# Mutational analysis of an antibody Fv modelled against an XRE-family antidote protein

A tyrosine set among helical isoleucines and leucines marks the site examined on the target, the XRE-family plasmid maintenance system antidote protein from Geovibrionaceae. All structures and outcomes are computed, and none is confirmed by experiment.

Target sequence: MFDRSKITRELSHPGEILKDIYIADTPGLTQQKLAYALGVSFRTINQICNKHRGVTPEVAVRLAKYFNTSPELWLNLQMSYDLQKAERTVDVSNIKPMAV

Starting Fv: VH: QVQLTESGPGLVAPSQSLSITCTVSGFSMIFYHFHWVRQPPGKGLEWLVVINANGNTYYNSALKSRLSISKDNSKSQVFLKMNSLQTDDTAMYYCARQVGQLYWGQGTTLTVSS VL: DIELTQSPATLSVTPGDSVSLSCRASQSVDTALHWYQQKSHESPRLLIKYASYSASGIPSRFSGSGSGTDFTLSINSVETEDFGMYFCQQFYSGVSTFGGGTKLEIK

Co-folded model of the target and the binder:
């Protein structure tokens, strides 16, 4: 189980993982070729790789099929990134826990 | 830095089982596929098995009945098990990680001898 | 499964010669083919990935070409450190196979 309370650095956006691990380690694979292979627009892949767009469940399924990962790999990266950002920016000091 | 280090028993008697561990460091193993490949002395490379990032496994069809692969992400380890060893299973055993290209460990020698 | 046939099995040359090594697949693997060098008592070293792209740190005298079923590794002006075994590997469909190898040796 991943323990977010022990992480002080910003977690990687799934687009960084896609760009720096998957595309980078596959020579000849460009964002345009990947978009074509996945059946999505170039803009979708480009914006994900540049962290301007998140990975949706549909895109996660397409990435998982192409790279032999699970869809959950991509969605968990996205969820962890978004949750860390929310935990650092959302003020909950005025919310009282429900009494037990 | 990226490292893959294989460790195993070195010498095993015929008919016994092999268990080899690949310990990885310098990267998160959840993103990668992991392979085992062997090389008998003076011979070519023989691919054995892969465990993909999605958990699916695929085996060399000639050896499938004797092989299993598993991994433990929390220990950063990949495991190879091979049953019913014979002398022709004597080889260098490598683990390797993959997304596109293979990155190889140093290998560990197994000798099967009575 | 996809069989890879490498030829010749042995290639004897003098340093400075230029050579070509062949790898033929029993069915198309598109460009999903890597070339490795292996020297005695060492792990395989990736030379060429995806048929034609040099791996990091590989001298420019190594080049690869081909797609589909016929692939070539070329070594322009062989150097003494180039002697050893050369293997091709396909990874087209998740299951991988290796060729039998070509031994490059000093004449």
């Amino acid at each position: 189980m991943f323990d977010r309370s022990k992480i002080t650095r910003e977690l990687s956006h799934p687009g960084e993982i896609l760009k720096d691990i998957y595309i980078a380690d596959t020579p000849g694979l460009t964002q345009q070729k990947l978009a074509y292979a996945l059946g999505v627009s170039f803009r979708t892949i480009n914006q994900i790789c540049n962290k301007h767009r998140g990975v949706t469940p549909e895109v996660a399924v397409r990435l998982a099929k192409y790279f032999n990962t699970s869809p959950e790999l991509w969605l968990n990266l996205q969820m962890s990134y978004d949750l860390q950002k929310a935990e650092r920016t959302v003020d909950v000091s005025n919310i009282k826990p429900m009494a037990v | 830095q990226v490292q893959l280090t294989e460790s195993g028993p070195g010498l095993v008697a015929p008919s016994q089982s092999l268990s080899i561990t690949c310990t990885v460091s310098g990267f998160s193993m959840i993103f990668y596929h992991f392979h085992w490949v062997r090389q008998p002395p003076g011979k070519g490379l023989e691919w054995l098995v892969v465990i993909n990032a999605n958990g699916n496994t695929y085996y060399n069809s000639a050896l499938k009945s004797r092989l299993s692969i598993s991994k433990d992400n929390s220990k950063s380890q990949v495991f190879l098990k091979m049953n019913s060893l014979q002398t022709d299973d004597t080889a260098m055993y490598y683990c390797a990680r993959q997304v596109g290209q293979l990155y190889w460990g140093q290998g560990t020698t197994l000798t099967v001898s009575s | 499964d996809i069989e890879l046939t490498q030829s010749p099995a042995t290639l004897s040359v003098t340093p400075g010669d230029s050579v070509s090594l062949s790898c033929r697949a029993s069915q198309s693997v598109d460009t999903a083919l890597h070339w490795y060098q292996q020297k005695s008592h060492e792990s395989p070293r990736l030379l060429i990935k995806y048929a034609s792209y040099s791996a990091s740190g590989i001298p420019s005298r190594f080049s690869g070409s081909g797609s589909g079923t016929d692939f070539t590794l070329s070594i322009n002006s062989v150097e003494t450190e180039d002697f050893g075994m050369y293997f091709c590997q396909q990874f087209y469909s998740g299951v991988s196979t290796f060729g039998g190898g070509t031994k490059l040796e000093i004449k």

Binder residues carry H: (heavy chain) or L: (light chain), and target residues have no prefix. Numbering runs sequentially along each chain.

In the starting design, the first lead, H:Phe31 lies against Tyr22 and its hydrophobic neighbours. CDR-H2 meets the Asn68–Ser70 loop, the CDR-H3 backbone hydrogen-bonds to Asp25, and the light chain covers Pro27.

Mutant 1. H:Asn54Met/H:Gly100Glu replaces an asparagine that hydrogen-bonds to the Asn68 backbone and a glycine whose backbone bonds to Asp25. The predicted consequence is greatly weakened binding, and the starting design stays. No reliable complex emerges. Methionine lacks the amide, and glutamate may repel Asp25, but their effects cannot be separated.

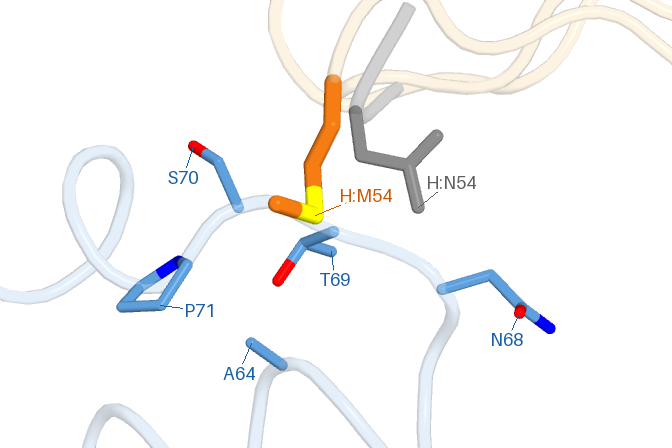
H:Asn54Met overlaid on the earlier pose near Asn68, Thr69 and Ser70, with the old side chain gray, the new orange and target residues blue. These views use one predicted model apiece and draw its polar contacts as dashes; a bond that most other predictions lack is treated as absent in the text.

Mutant 2. H:Ala53Ser/L:Tyr53Phe alters residues touching Thr69 and Pro27, respectively. Versus the current lead, predicted binding is stronger, and both mutations are carried forward. Serine keeps the Thr69 contact, while phenylalanine reaches Gly28 as well as Pro27. A ring without its hydroxyl may lie more comfortably on this loop, although the serine could also contribute.

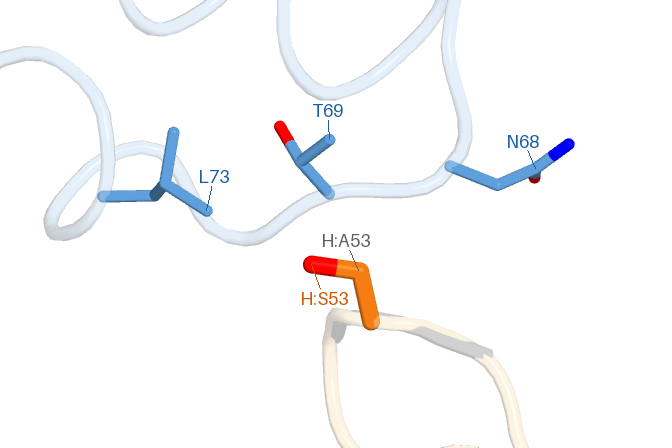
H:Ala53Ser beside Asn68, Thr69 and Leu73.

Mutant 3. H:Val99Leu/L:Lys49Leu changes a CDR-H3 valine against Tyr22 and Asp25 and a framework lysine against Pro27. Set against the current lead, its modelled binding is superior, and it becomes the lead. H:Leu99 adds Ile21, L:Leu49 retains Pro27, and H:Gln101 gains packing and backbone hydrogen bonding with Asp25. Leucine plausibly offers longer reach at the helix and a better nonpolar match for proline.

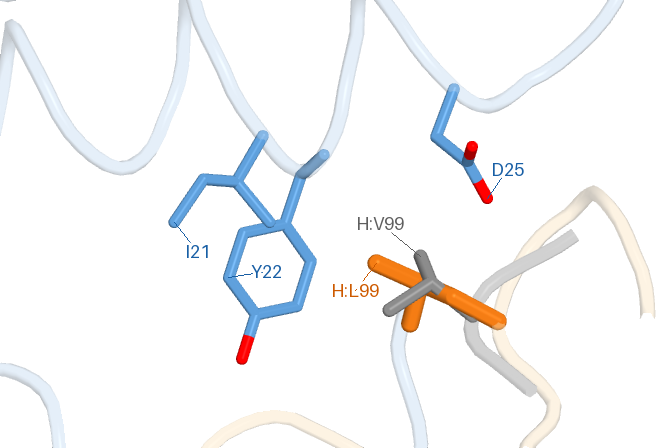
H:Val99Leu beside Ile21, Tyr22 and Asp25.

Mutant 4. H:Ile30Phe/H:Gly100Glu replaces a CDR-H1 isoleucine that grazes Leu73 and the glycine bonded to Asp25. The computed consequence is severely weakened binding, so neither is kept. The Fv cannot be placed with confidence. H:Gly100Glu, shared with mutant 1, may bring unwanted bulk or charge near Asp25, though it is never tested alone.

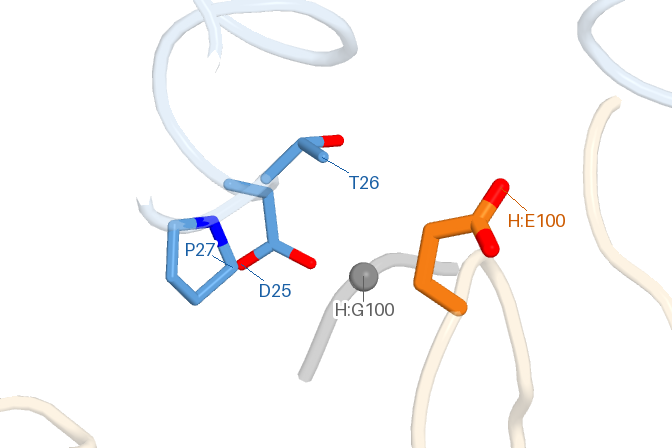
H:Gly100Glu overlaid on the earlier pose near Asp25, Thr26 and Pro27.

Mutant 5. H:Tyr32Leu/H:Gln101Glu changes the CDR-H1 ring on Ile21 and a glutamine that rests against Asp25 and bonds to it through the backbone. Versus the current lead, predicted binding is far weaker, and the pair is dropped. The binding geometry is uncertain. Repulsion from Asp25 and loss of aromatic packing are both plausible causes.

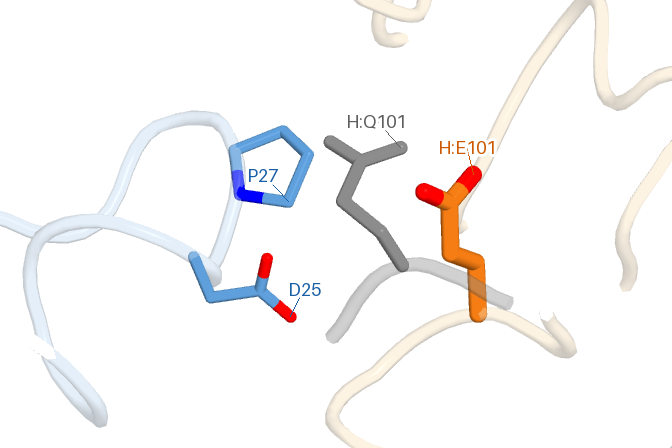
H:Gln101Glu overlaid on the earlier pose near Asp25 and Pro27.

Mutant 6. H:Tyr32Arg/H:Asn54Phe replaces the same Ile21 contact and the CDR-H2 amide bonded to Asn68. Modelled binding proves far inferior to that of the current lead, which stands. No dependable arrangement is found. Arginine would put charge beside a hydrophobic residue, and a phenyl ring cannot reproduce the amide's hydrogen bonding, so either may be responsible.

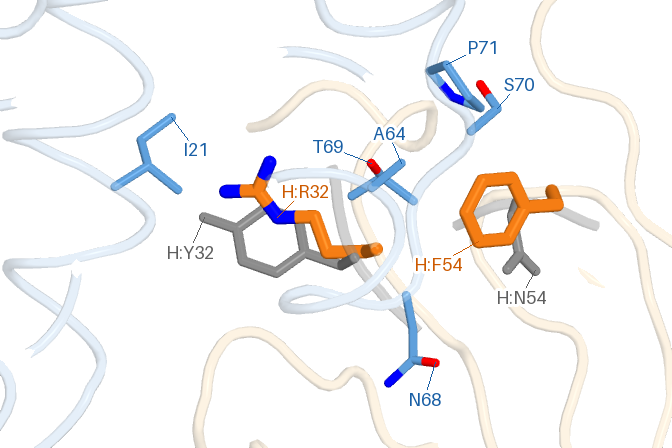
H:Tyr32Arg/H:Asn54Phe overlaid on the earlier pose near Ile21, Asn68, Thr69 and Ser70.

Mutant 7. H:Tyr32Phe/H:Asn54Asp again changes the partners of Ile21 and Asn68. The predicted consequence is weakened binding, and the lead is unchanged. Phenylalanine still touches Ile21, whereas aspartate stays on Thr69 and Ser70 but loses Asn68. The aspartate is the likelier cause, since its side chain cannot donate a hydrogen bond to a backbone carbonyl.

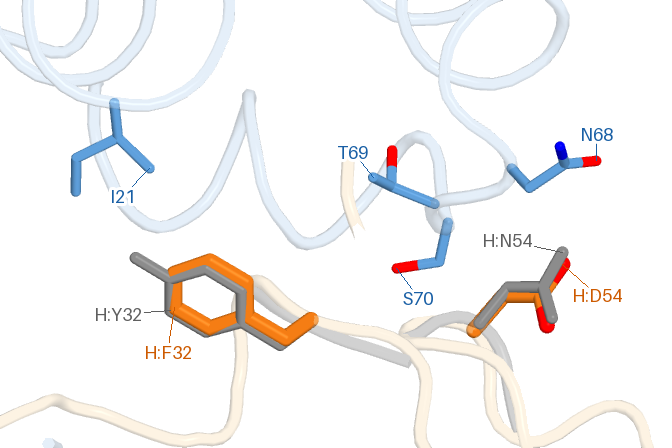
H:Tyr32Phe/H:Asn54Asp with Ile21, Asn68, Thr69 and Ser70.

Mutant 8. H:Leu99Phe/H:Gln101Glu alters the leucine spanning Ile21, Tyr22 and Asp25 and the glutamine on Asp25. Versus the current lead, computed binding is much weaker, and both are discarded. Phenylalanine touches Tyr22 and Phe67, glutamate has no stable contact, and the H:Gly100–Asp25 and H:His33–Phe67 hydrogen bonds disappear. Bulk, charge or both may displace CDR-H3.

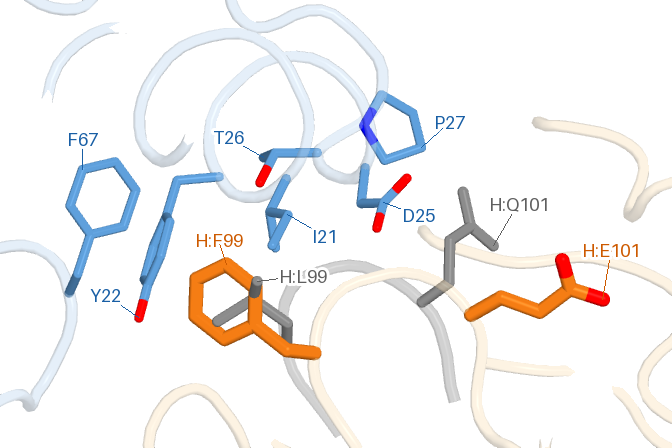
H:Leu99Phe/H:Gln101Glu with Ile21, Tyr22, Asp25 and Phe67.

Mutant 9. H:Asn52Leu/H:Leu99Tyr changes a CDR-H2 asparagine that brushes Asn68, along with the leucine on Ile21, Tyr22 and Asp25. Set against the current lead, it shows far inferior predicted binding and is dropped. H:Leu52 rests on Asn68, tyrosine contacts Tyr22 and Phe67, and H:Gly100 and H:Gln101 lose backbone bonds to Asp25. The resemblance to mutant 8 suggests that a ring at H:99 pushes the loop off Asp25.

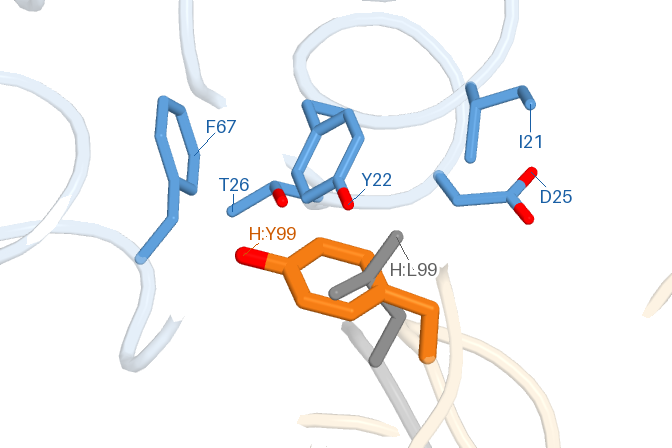
H:Leu99Tyr with Ile21, Tyr22, Asp25 and Phe67.

Mutant 10. H:Asn54Asp/H:Gln101Glu converts the amides at Asn68 and Asp25 into acids. The modelled consequence is sharply weakened binding, and the lead holds. No trustworthy complex is obtained. Because side-chain shape hardly changes, added charge or lost hydrogen-bond donors probably explain the result.

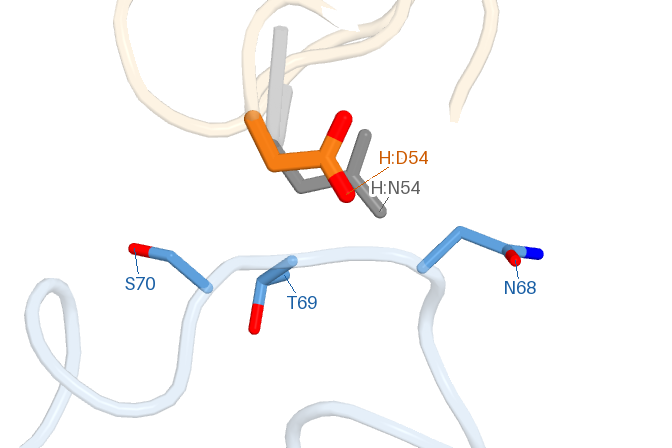
H:Asn54Asp overlaid on the earlier pose near Asn68, Thr69 and Ser70.

Mutant 11. H:Ser53Thr/H:Leu99Ile replaces the serine on Thr69 and the leucine on Ile21, Tyr22 and Asp25. Versus the current lead, predicted binding is far weaker, and neither is retained. Isoleucine keeps the same partners, but threonine shifts to Leu73 and H:Asn54 loses its hold on Asn68. The added methyl group may reposition CDR-H2, although a cost from isoleucine is not excluded.

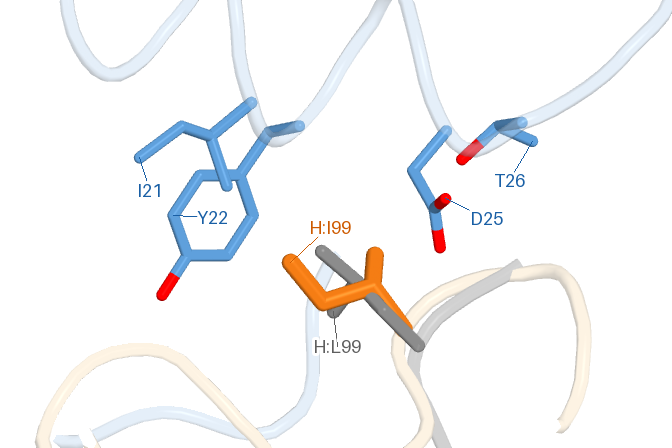
H:Leu99Ile beside Ile21, Tyr22, Asp25 and Thr26.

Mutant 12. H:Asn52Trp/H:Leu102Val changes the asparagine skimming Asn68 and a CDR-H3 leucine without stable target contact. Computed binding is found to be superior to that of the current lead, and both are carried forward. Tryptophan lies against Asn68, valine stays out of contact, and H:His33 loses its bond to the Phe67 backbone. The broad indole face probably adds packing, though valine could act indirectly.

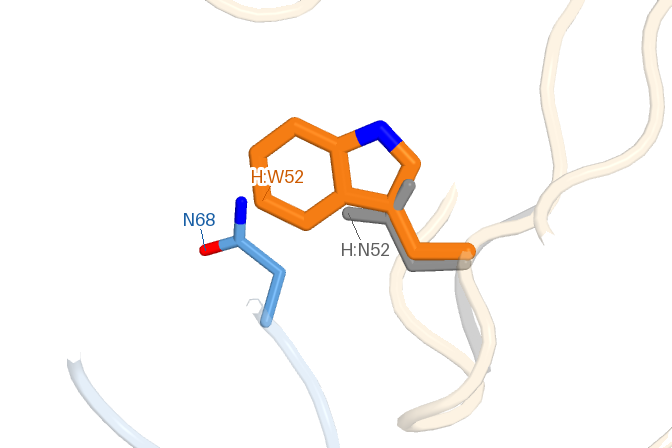
H:Asn52Trp beside Asn68.

Mutant 13. L:Thr31Ser/L:Val95Pro alters CDR-L1 and CDR-L3 residues that lack persistent target contact. The predicted consequence is essentially preserved binding, and the lead is kept. Neither new residue engages the target. Gains elsewhere at Phe67 and Asp25 may offset losses at Asn68 and Pro27.

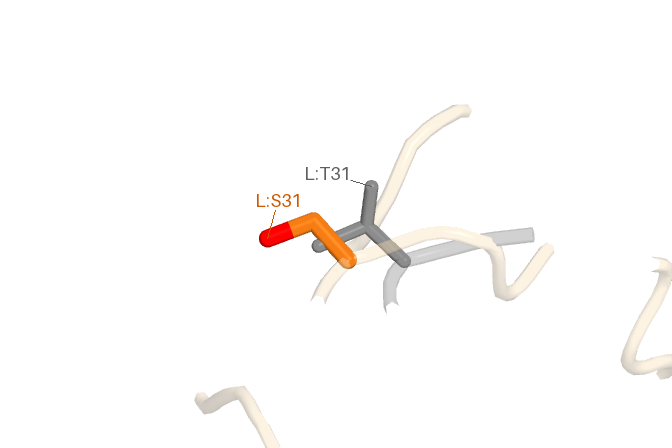
L:Thr31Ser, with no target residue close enough to draw.

Mutant 14. H:Tyr32Trp/H:His33Ser replaces CDR-H1 residues lying on Ile21 and Asn68. Versus the current lead, modelled binding is much weaker, and the pair is discarded. Tryptophan keeps Ile21 and adds Asp25, while serine makes no lasting contact. Lost histidine packing may outweigh that addition, or the larger ring may strain the loop.

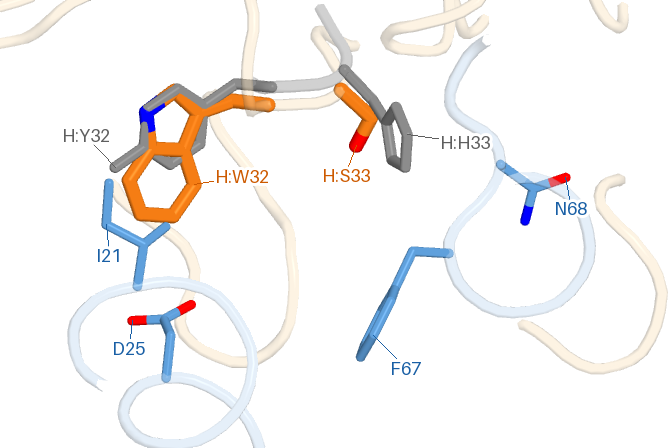
H:Tyr32Trp/H:His33Ser with Ile21, Asp25, Phe67 and Asn68.

Mutant 15. H:Tyr103Asp/L:Gly94Pro changes CDR-H3 and CDR-L3 residues with no consistent target partner. Set against the current lead, it is practically indistinguishable in predicted binding and is not adopted. Both positions remain out of contact, although H:Tyr32 loses Ile21. An acid thus seems tolerable in CDR-H3 away from the target.

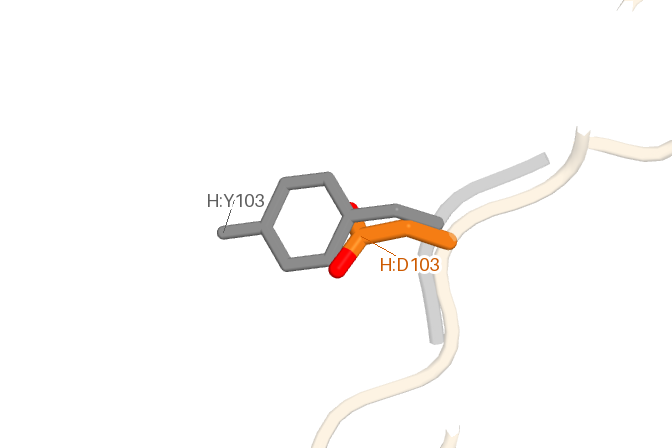
H:Tyr103Asp, with no target residue close enough to draw.

Mutant 16. L:Leu49Gln/L:Phe53Val replaces the leucine on Pro27 and the ring on Pro27 and Gly28. The computed consequence is weakened binding, so the lead stays. Both new residues touch Pro27, but the Gly28 contact goes and H:Phe31 loses Leu77. Hydrogen bonds gained at Phe67 and Asp25 apparently do not compensate for a smaller, more polar cover over the proline.

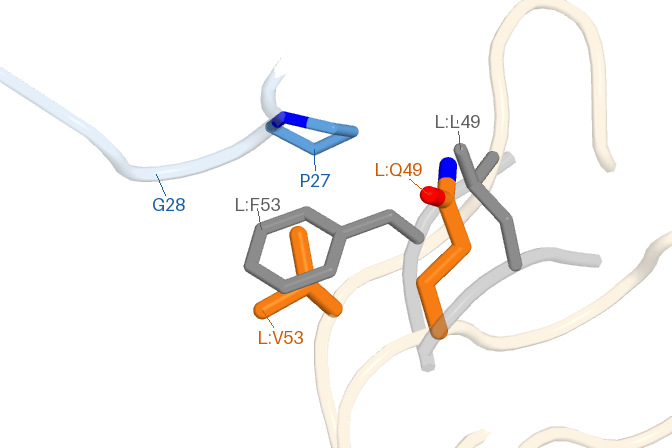
L:Leu49Gln/L:Phe53Val beside Pro27 and Gly28.

Mutant 17. H:Phe31Gln/H:Trp52Ser replaces the ring nestled among Ile17, Ile21, Tyr22, Leu73 and Leu77 and the indole on Asn68. Versus the current lead, predicted binding is far weaker, and neither is kept. The Fv docks differently, with glutamine grazing Ala24 and serine touching Asp20. One or both rings probably anchor the original orientation, with H:Phe31 the likelier given its extensive packing.

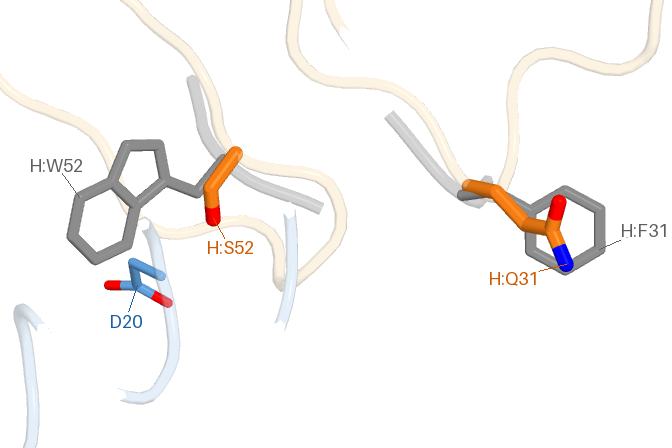
H:Phe31Gln/H:Trp52Ser near Asp20, with the earlier binder overlaid on the new pose.

The best design overall is mutant 12, which combines H:Asn52Trp/H:Ala53Ser/H:Val99Leu/H:Leu102Val with L:Lys49Leu/L:Tyr53Phe. Its interface is confidently modelled, and its predicted binding is far stronger than that of the starting Fv.

Final Fv: VH: QVQLTESGPGLVAPSQSLSITCTVSGFSMIFYHFHWVRQPPGKGLEWLVVIWSNGNTYYNSALKSRLSISKDNSKSQVFLKMNSLQTDDTAMYYCARQLGQVYWGQGTTLTVSS VL: DIELTQSPATLSVTPGDSVSLSCRASQSVDTALHWYQQKSHESPRLLILYASFSASGIPSRFSGSGSGTDFTLSINSVETEDFGMYFCQQFYSGVSTFGGGTKLEIK

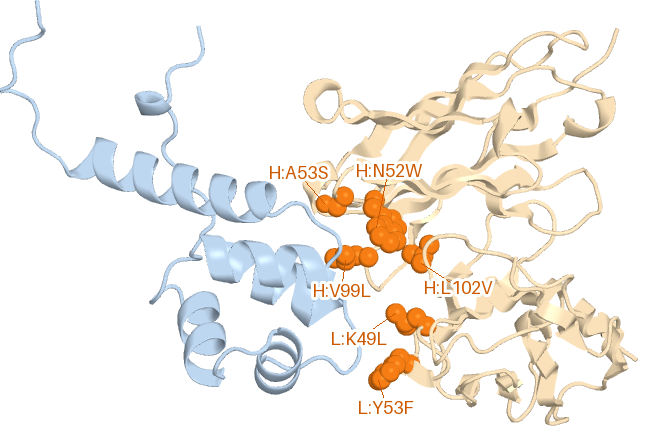
The final complex, with the target pale blue, the binder pale orange and side chains that differ from the start as orange spheres.

Because all mutations come in pairs, preferences at single positions remain inferences. On the helical patch around Ile21 and Tyr22, the predictions favor aromatic H:Phe31 and H:Tyr32 with aliphatic H:Leu99. At the Asn68 loop, they favor packing by H:His33 and H:Trp52, a small H:Ser53, and the H:Asn54 amide bonded to the target backbone. Asp25 is best met by the backbones of uncharged H:Gly100 and H:Gln101, and Pro27 by the hydrophobic surfaces of L:Leu49, L:Tyr50 and L:Phe53. The predictions disfavor designs with acids at H:54, H:100 or H:101, rings at H:99, threonine at H:53, or smaller or more polar replacements for the hydrophobic contacts.